The target is the minor tail protein of Smoothievirus, or possibly one domain of it.

Target sequence: MTAYAQLNHPEVRVDGNYVVPFNDLIGLIPAEVSAGMDLQVRVPRSGLRGLGRVFEIDYYARQLTIDVEWINVEVKA

Starting nanobody (VHH), numbered sequentially along the chain: EVQLVESGGGTVQPGGSLRLSCEVSGTISRIDPMGWDRQAPGKQRELVATIFPGGYANYADSVKGRFAISRDKDKNTVYLEMNNLKPEDTAVYYCDVVYRESPGSRSKRSWGQGTQVTVSS

Structure prediction before any mutation:
Amino acid sequence: MTAYAQLNHPEVRVDGNYVVPFNDLIGLIPAEVSAGMDLQVRVPRSGLRGLGRVFEIDYYARQLTIDVEWINVEVKA
Amino acid sequence: EVQLVESGGGTVQPGGSLRLSCEVSGTISRIDPMGWDRQAPGKQRELVATIFPGGYANYADSVKGRFAISRDKDKNTVYLEMNNLKPEDTAVYYCDVVYRESPGSRSKRSWGQGTQVTVSS
Repeated sequence: MTAYAQLNHPEVRVDGNYVVPFNDLIGLIPAEVSAGMDLQVRVPRSGLRGLGRVFEIDYYARQLTIDVEWINVEVKA
Repeated sequence: EVQLVESGGGTVQPGGSLRLSCEVSGTISRIDPMGWDRQAPGKQRELVATIFPGGYANYADSVKGRFAISRDKDKNTVYLEMNNLKPEDTAVYYCDVVYRESPGSRSKRSWGQGTQVTVSS
């Protein structure tokens, strides 16, 4: 599976959801994304991954919010 | 439903240290991440530190190198060690957790009532 959301700014959240700019979608384009869609989430340089579900898409701001259940993985320095 | 019990706030001189803690209890199948926000008078609430599964931590630039977040692996408890405190760190600090009540349920976010940290000039 090669499609995922790259989470460059895990500190940016709307309630319990994370913000992903359209440019940080990997292996898919914004037209392929819909609310309720499942999408893998990866945090760069950390090994941290999650199972995401798209909550809202803001086409004006060119970003989406995603609800993430973090996967219990080993994190490397 | 969850309950958050914060402690460790207080008044210190510049350069001082404090350790905050937050215990989370209630109906929880999963709780991650855990972290801390703060809000100074007249300012917007800002994220200070967050800890994720496996120990990955993210910090606001203004506190990096001075604050350390940690989590008790056996409990739903998060800590914030605050060192070299500055007047600019004066704020109410809120425990900030994301959790699910059951497998497959939607994530919820909850904040504590806050604990005051005052760094007197």

All structures and binding outcomes described here are predicted from models of the target–binder complex, and none is measured.

The first variant carries N58→K in the binder's CDR2, where the asparagine forms a hydrogen bond with target E11. It outperforms the starting design in silico and becomes the template, the design on which further edits are made. K58 lies against E11 and forms a salt bridge with it, while in CDR3, binder V98 and R109 gain contacts with target R13. A long, positively charged side chain probably suits the glutamate better than a short, neutral amide does.

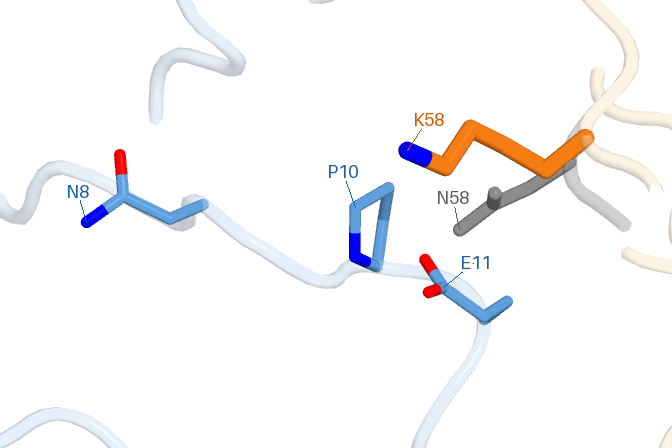
Close-up of N58→K with target N8, P10 and E11, showing the old side chain in gray, the new one in orange and target residues in blue. Here and below, any dashes link polar atoms that lie close in one sampled model; the description keeps to bonds found in a majority of the models.

V98→N replaces a CDR3 valine that rests against target R13 and G16. In silico, this variant outperforms the template and takes its place. N98 keeps those contacts and adds hydrogen bonds to R13 and to the backbone of G16, and binder R106 comes to touch target N17. The likely advantage is that a similarly sized side chain now engages polar groups that valine could only lie against.

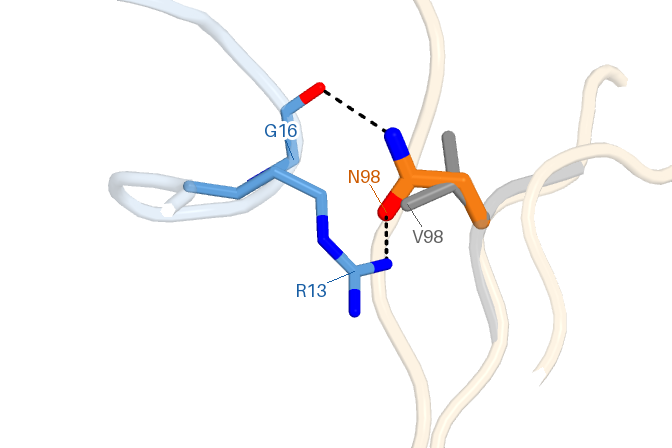
Close-up of V98→N with target R13 and G16.

Nearby in CDR3, D96→K reverses the charge of an aspartate that forms a salt bridge with target R13. The variant underperforms the template by a wide margin in silico and is discarded. No reliable binding arrangement is predicted for it. The edit presumably turns attraction into repulsion by setting a lysine opposite the arginine.

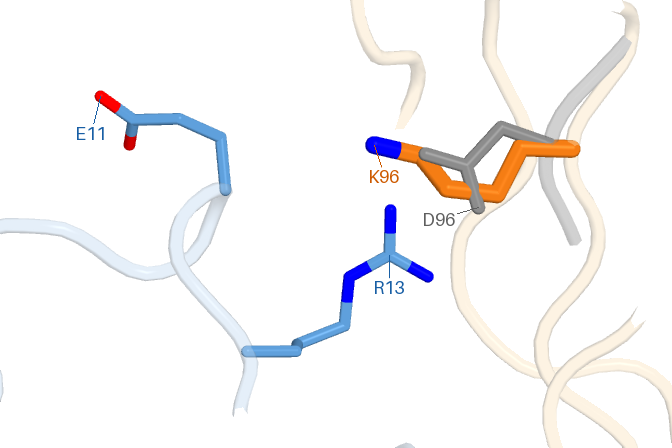
Close-up of D96→K with target E11 and R13, the variant laid onto the template's pose.

In CDR1, R30→K alters an arginine that lies along target E69, forms a salt bridge with it and donates a hydrogen bond to the backbone of target W70. The variant is on a par with the template in silico, and R30 is retained. Lysine reproduces all of these interactions, although binder R100 trades its salt bridge with E69 for other contacts. A long, positive side chain appears sufficient here, whether arginine or lysine.

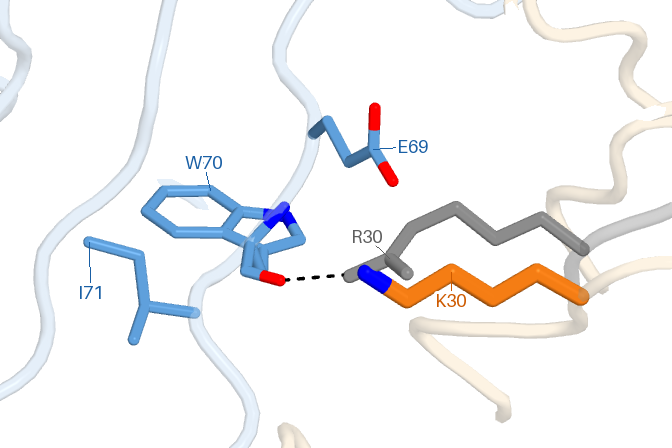
Close-up of R30→K with target E69, W70 and I71.

P33→M, also in CDR1, replaces a proline that touches target R13. This variant underperforms in silico and is not carried forward. Methionine keeps the R13 contact and reaches target Y18, and the contacts of binder Y56 and K58 also grow. However, binder D32, T50 and P53 lose their packing against target W70, E11 and N72, respectively. The larger residue, or the loss of proline's rigidity, may shift the surrounding loops at a cost that exceeds the gain.

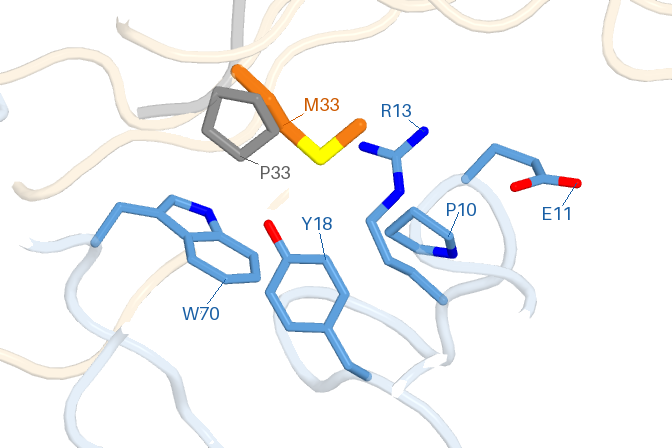
Close-up of P33→M with target P10, E11, R13, Y18 and W70.

R109→P changes a CDR3 arginine that touches target R13 and G16 and forms a hydrogen bond with the R13 backbone, placing like charges close together. In silico the variant matches the template, which stays unchanged. P109 sits against target D15 and G16, and binder R106 loses its hold on target N17. Relief of the repulsion may roughly offset the lost hydrogen bond, though other small shifts across the interface make that balance uncertain.

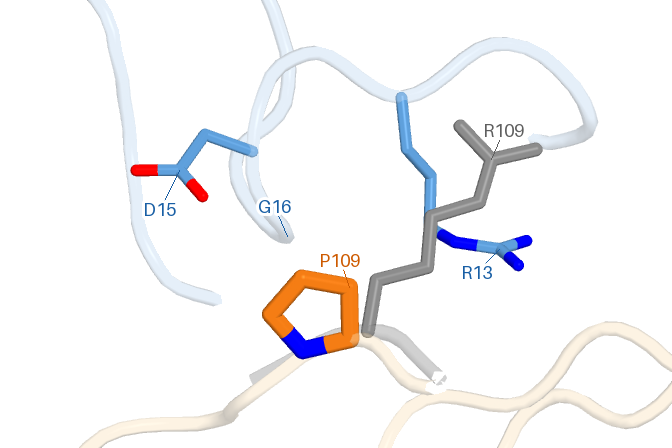
Close-up of R109→P with target R13, D15 and G16.

F52→V shortens a CDR2 side chain that nestles against target P10, L48 and W70. The variant underperforms heavily in silico, so the phenylalanine stays. Its model offers no dependable placement on the target. Valine is still hydrophobic, but it is probably too small to span the nonpolar patch that the aromatic ring covers.

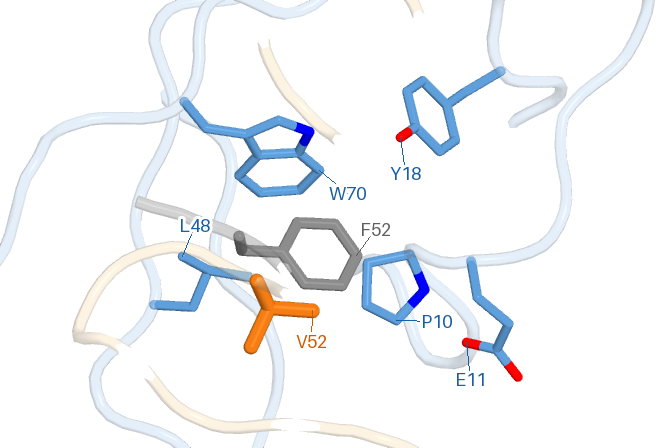
Close-up of F52→V with target P10, E11, Y18, L48 and W70, the variant laid onto the template's pose.

Further along CDR2, G54→L adds a side chain to a residue whose backbone forms a hydrogen bond with target N72. This variant outperforms the template in silico and is adopted, so that the template now carries K58, N98 and L54. The leucine packs against target L48, as does binder P53, while binder Y56 moves from L48 to target V43. The hydrogen bond to N72 is lost, along with some other nearby contacts. Covering more of the nonpolar surface around L48 seems to be worth that price.

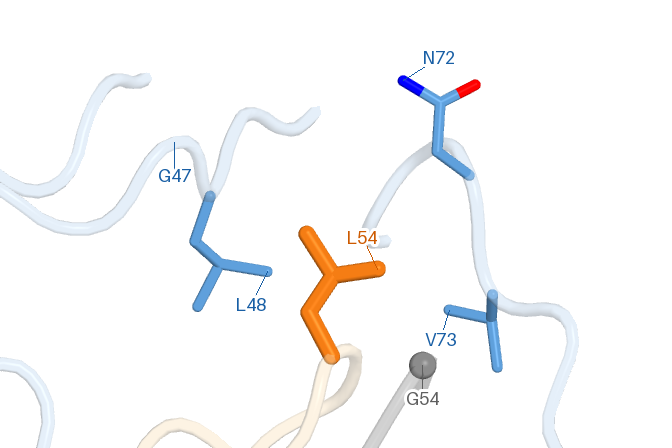
Close-up of G54→L with target G47, L48, N72 and V73.

V97→Y enlarges a CDR3 residue that only grazes target R13. In silico, the variant underperforms the template severely and is set aside. No convincing complex emerges, and so slight an original contact does little to explain why. The ring may crowd the binder's own structure and displace its neighbors D96 and N98, which both engage R13.

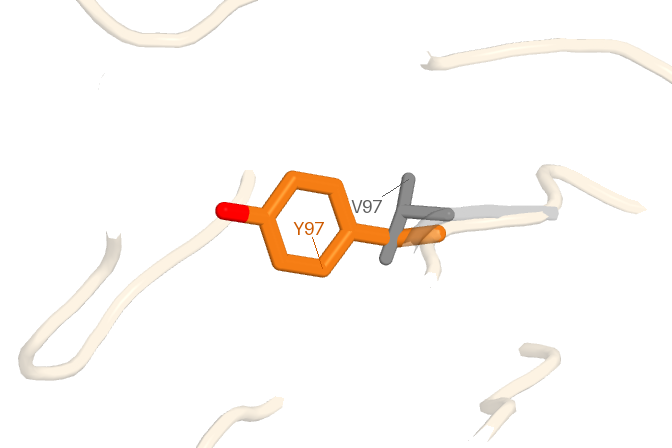
Close-up of V97→Y, the variant laid onto the template's pose, with no target residue near enough to be drawn.

R109→Y replaces the CDR3 arginine that, in the current template, lies against target R13 and D15 and bonds to the R13 backbone despite their like charges. The variant underperforms by a large margin in silico, and R109 is kept. Tyrosine touches target D15 and G16 but makes no bond to the R13 backbone. Binder S107 also loses a hydrogen bond to target D67, and binder L54 parts from target L48. Because proline gave up the same backbone bond without penalty on the earlier template, these wider shifts are the more plausible cause.

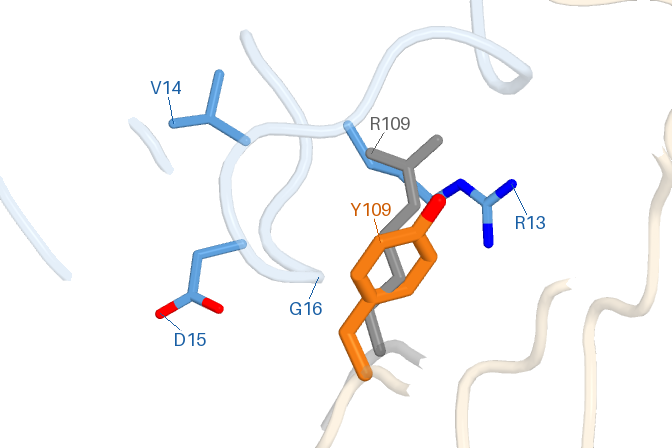
Close-up of R109→Y with target R13, V14, D15 and G16.

In CDR2, Y56→D exchanges a tyrosine that rests on target V43 and S46 for a short, acidic residue. This variant greatly underperforms the template in silico and is dropped. Its position on the target cannot be modeled with confidence. Aspartate probably fails to replace the ring's broad contact, and it brings a charge to the edge of a nonpolar patch, where shedding water is costly.

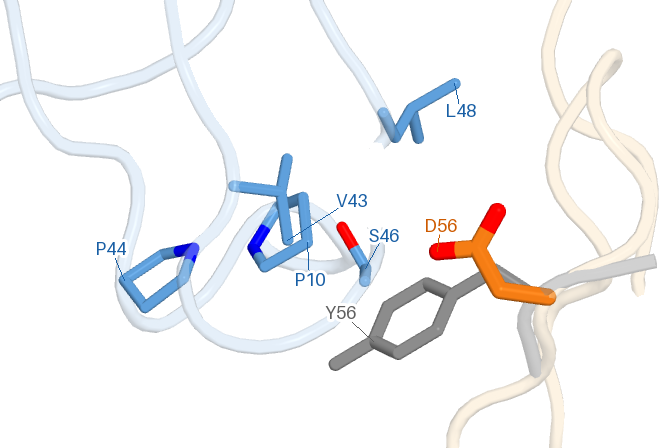
Close-up of Y56→D with target P10, V43, P44, S46 and L48, the variant laid onto the template's pose.

F52→R puts a long, charged side chain in place of the CDR2 ring that contacts target P10, L48 and W70. In silico it underperforms drastically, leaving the template as it was. As with valine, there is no trustworthy model of the bound state. Together the two variants suggest that this site needs both bulk and nonpolar character, since neither a small hydrophobic residue nor a large charged one substitutes for phenylalanine.

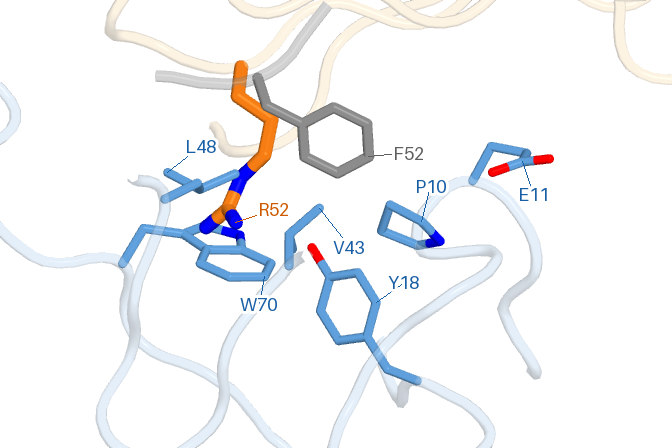
Close-up of F52→R with target P10, E11, Y18, V43, L48 and W70, the variant laid onto the template's pose.

N98→R alters the CDR3 asparagine that touches target G16 and forms hydrogen bonds with its backbone and with target R13. The variant underperforms sharply in silico, and N98 remains. No well-defined binding mode is found. Both valine and asparagine fit here, so arginine is probably too long for the space, and its charge would also oppose that of R13.

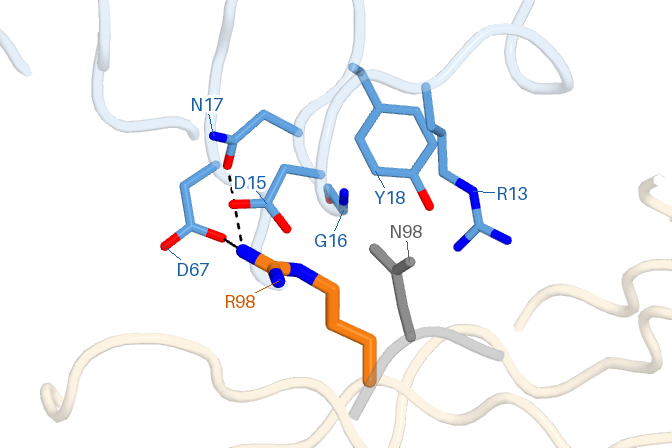
Close-up of N98→R with target R13, D15, G16, N17, Y18 and D67.

R109→N places a short amide where the CDR3 arginine contacts target D15 and R13, including the R13 backbone. The variant underperforms the template substantially in silico and is not retained. N109 touches target G16 and bonds to R13, but binder N98 loses its own hydrogen bond to R13, binder P33 leaves that arginine, and binder L54 leaves target L48. Removing the like-charge pair is evidently not enough, since none of the neutral replacements improves on arginine. Tyrosine and asparagine may disturb neighboring interactions more than proline does, although proline's different template limits the comparison.

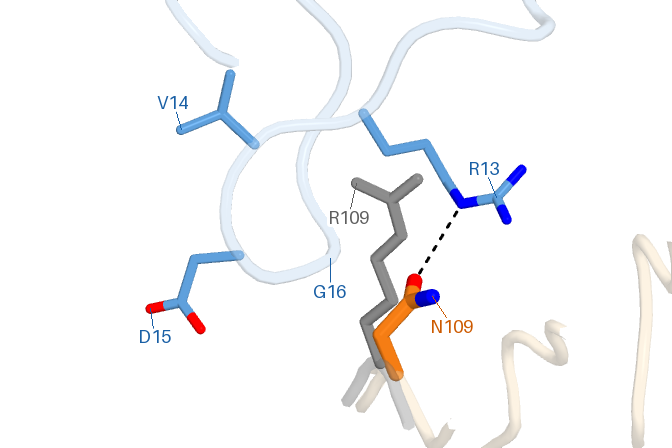
Close-up of R109→N with target R13, V14, D15 and G16.

L54→Q introduces a polar group at the CDR2 position that packs against target L48. In silico this variant underperforms the template, which keeps its leucine. Glutamine still touches L48, and it also reaches target N72 and forms a hydrogen bond with the backbone of target I71. Yet binder P53 loses L48 and binder Y56 slips from target V43 back to L48, undoing shifts that came with leucine. The comparison with both glycine and glutamine suggests that nonpolar packing matters more here than a hydrogen bond.

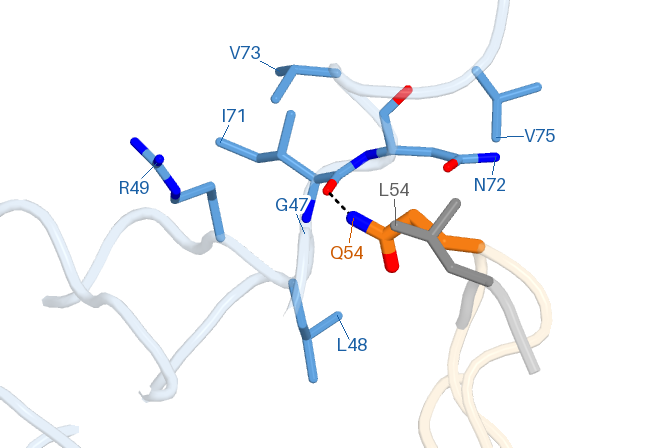
Close-up of L54→Q with target G47, L48, R49, I71, N72, V73 and V75.

D32→A trims a CDR1 aspartate that makes only faint contact with target Y18, W70 and V73. The variant underperforms by a wide margin in silico and is rejected. The prediction does not settle on a credible complex, a result that those light contacts cannot account for. The aspartate may help to shape the binder's own loops, but this is conjecture.

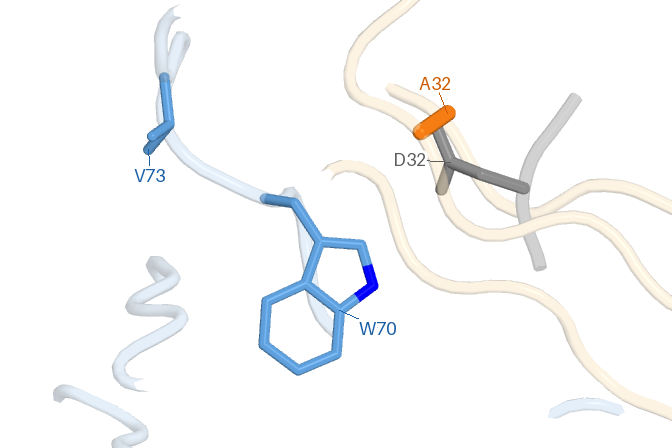
Close-up of D32→A with target W70 and V73.

T50→V swaps a hydroxyl for a methyl group in a CDR2 residue that lies against target E11. The variant performs about as well as the template in silico, and T50 is left in place. Valine preserves the E11 contact. Elsewhere, binder F52 gains target Y18, while binder P33 and framework residue L47 lose target R13 and V12, respectively. The shared branched shape of threonine and valine seems to matter more than the hydroxyl.

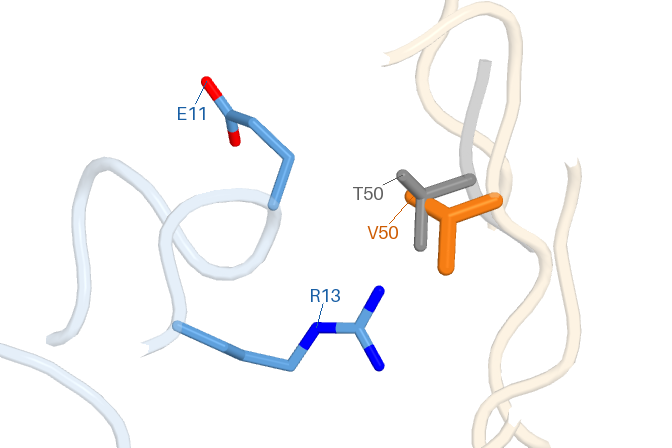
Close-up of T50→V with target E11 and R13.

P53→G removes a CDR2 proline that sits against target L48, W70 and V73. In silico, the variant underperforms the template and is not taken further. Glycine merely brushes target N72, and the adjacent binder L54 loses its contact with L48. Proline probably contributes both a nonpolar surface and a stiff backbone that holds the leucine in position.

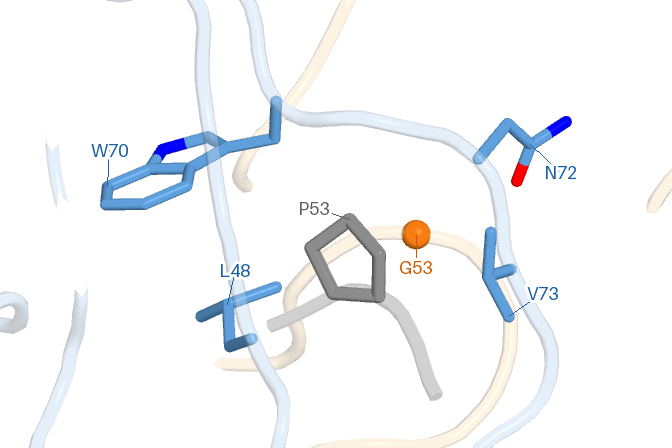
Close-up of P53→G with target L48, W70, N72 and V73.

S107→T adds a methyl group to a CDR3 serine that touches target G16 and forms hydrogen bonds with target D67 through both its backbone and its side chain. This variant underperforms in silico, and the serine is kept. Threonine preserves the bonds to D67 but loses the G16 contact. Binder R100 exchanges its bond to the backbone of target V68 for a salt bridge with target E69, and binder L54 separates from target L48. The branch may fit poorly in this space and nudge the binder out of its preferred seating.

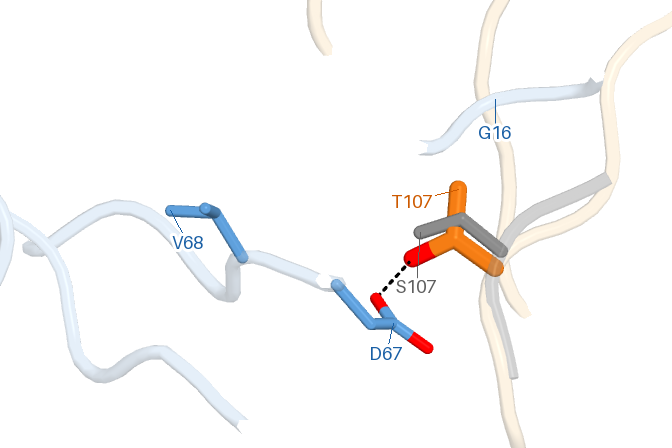
Close-up of S107→T with target G16, D67 and V68.

The best design overall is the template carrying G54→L + N58→K + V98→N. It outperforms the starting nanobody by a large margin in silico, and its interface is predicted with confidence.

Final sequence: EVQLVESGGGTVQPGGSLRLSCEVSGTISRIDPMGWDRQAPGKQRELVATIFPLGYAKYADSVKGRFAISRDKDKNTVYLEMNNLKPEDTAVYYCDVNYRESPGSRSKRSWGQGTQVTVSS

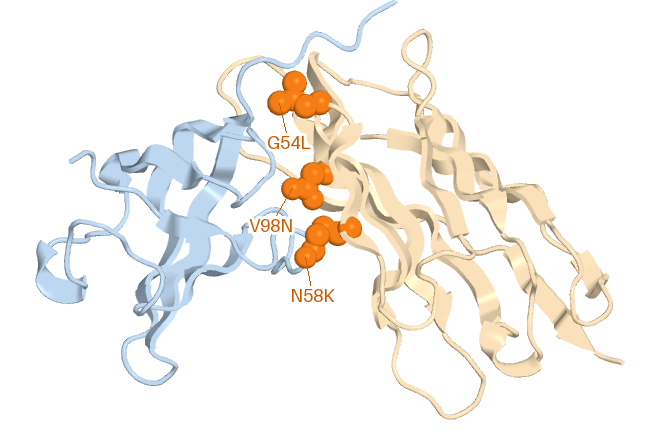
The whole final complex, with the target in pale blue, the binder in pale orange and the side chains that differ from the start as orange spheres.

The predictions favor a binder that covers the nonpolar patch formed by target P10, V43, L48, W70 and V73 with CDR2. This calls for a large hydrophobic ring at binder position 52, a rigid proline at 53, a nonpolar side chain such as leucine at 54 and an aromatic residue at 56. Beside target E11, the models accept threonine or valine at 50 and prefer lysine to asparagine at 58, although the lysine's salt bridge comes and goes, and in the final model it simply packs against target P10 and E11.

On the polar part of the site, the predictions favor an acidic residue at binder position 96 opposite target R13, and a compact amide at 98 that bonds to both R13 and the G16 backbone. Target D67 is met by a small serine at 107 and by binder R100, whose position was not varied, while target E69 accepts either arginine or lysine at 30. Binder D32, P33 and V97 are best preserved despite their modest contacts, as is R109, for which only proline proved a comparable substitute. The edits expected to weaken binding most are those that put positive charge at 96 or 98, shrink or charge the rings at 52 and 56, add bulk at 97, remove the carboxylate at 32, or place tyrosine or asparagine at 109.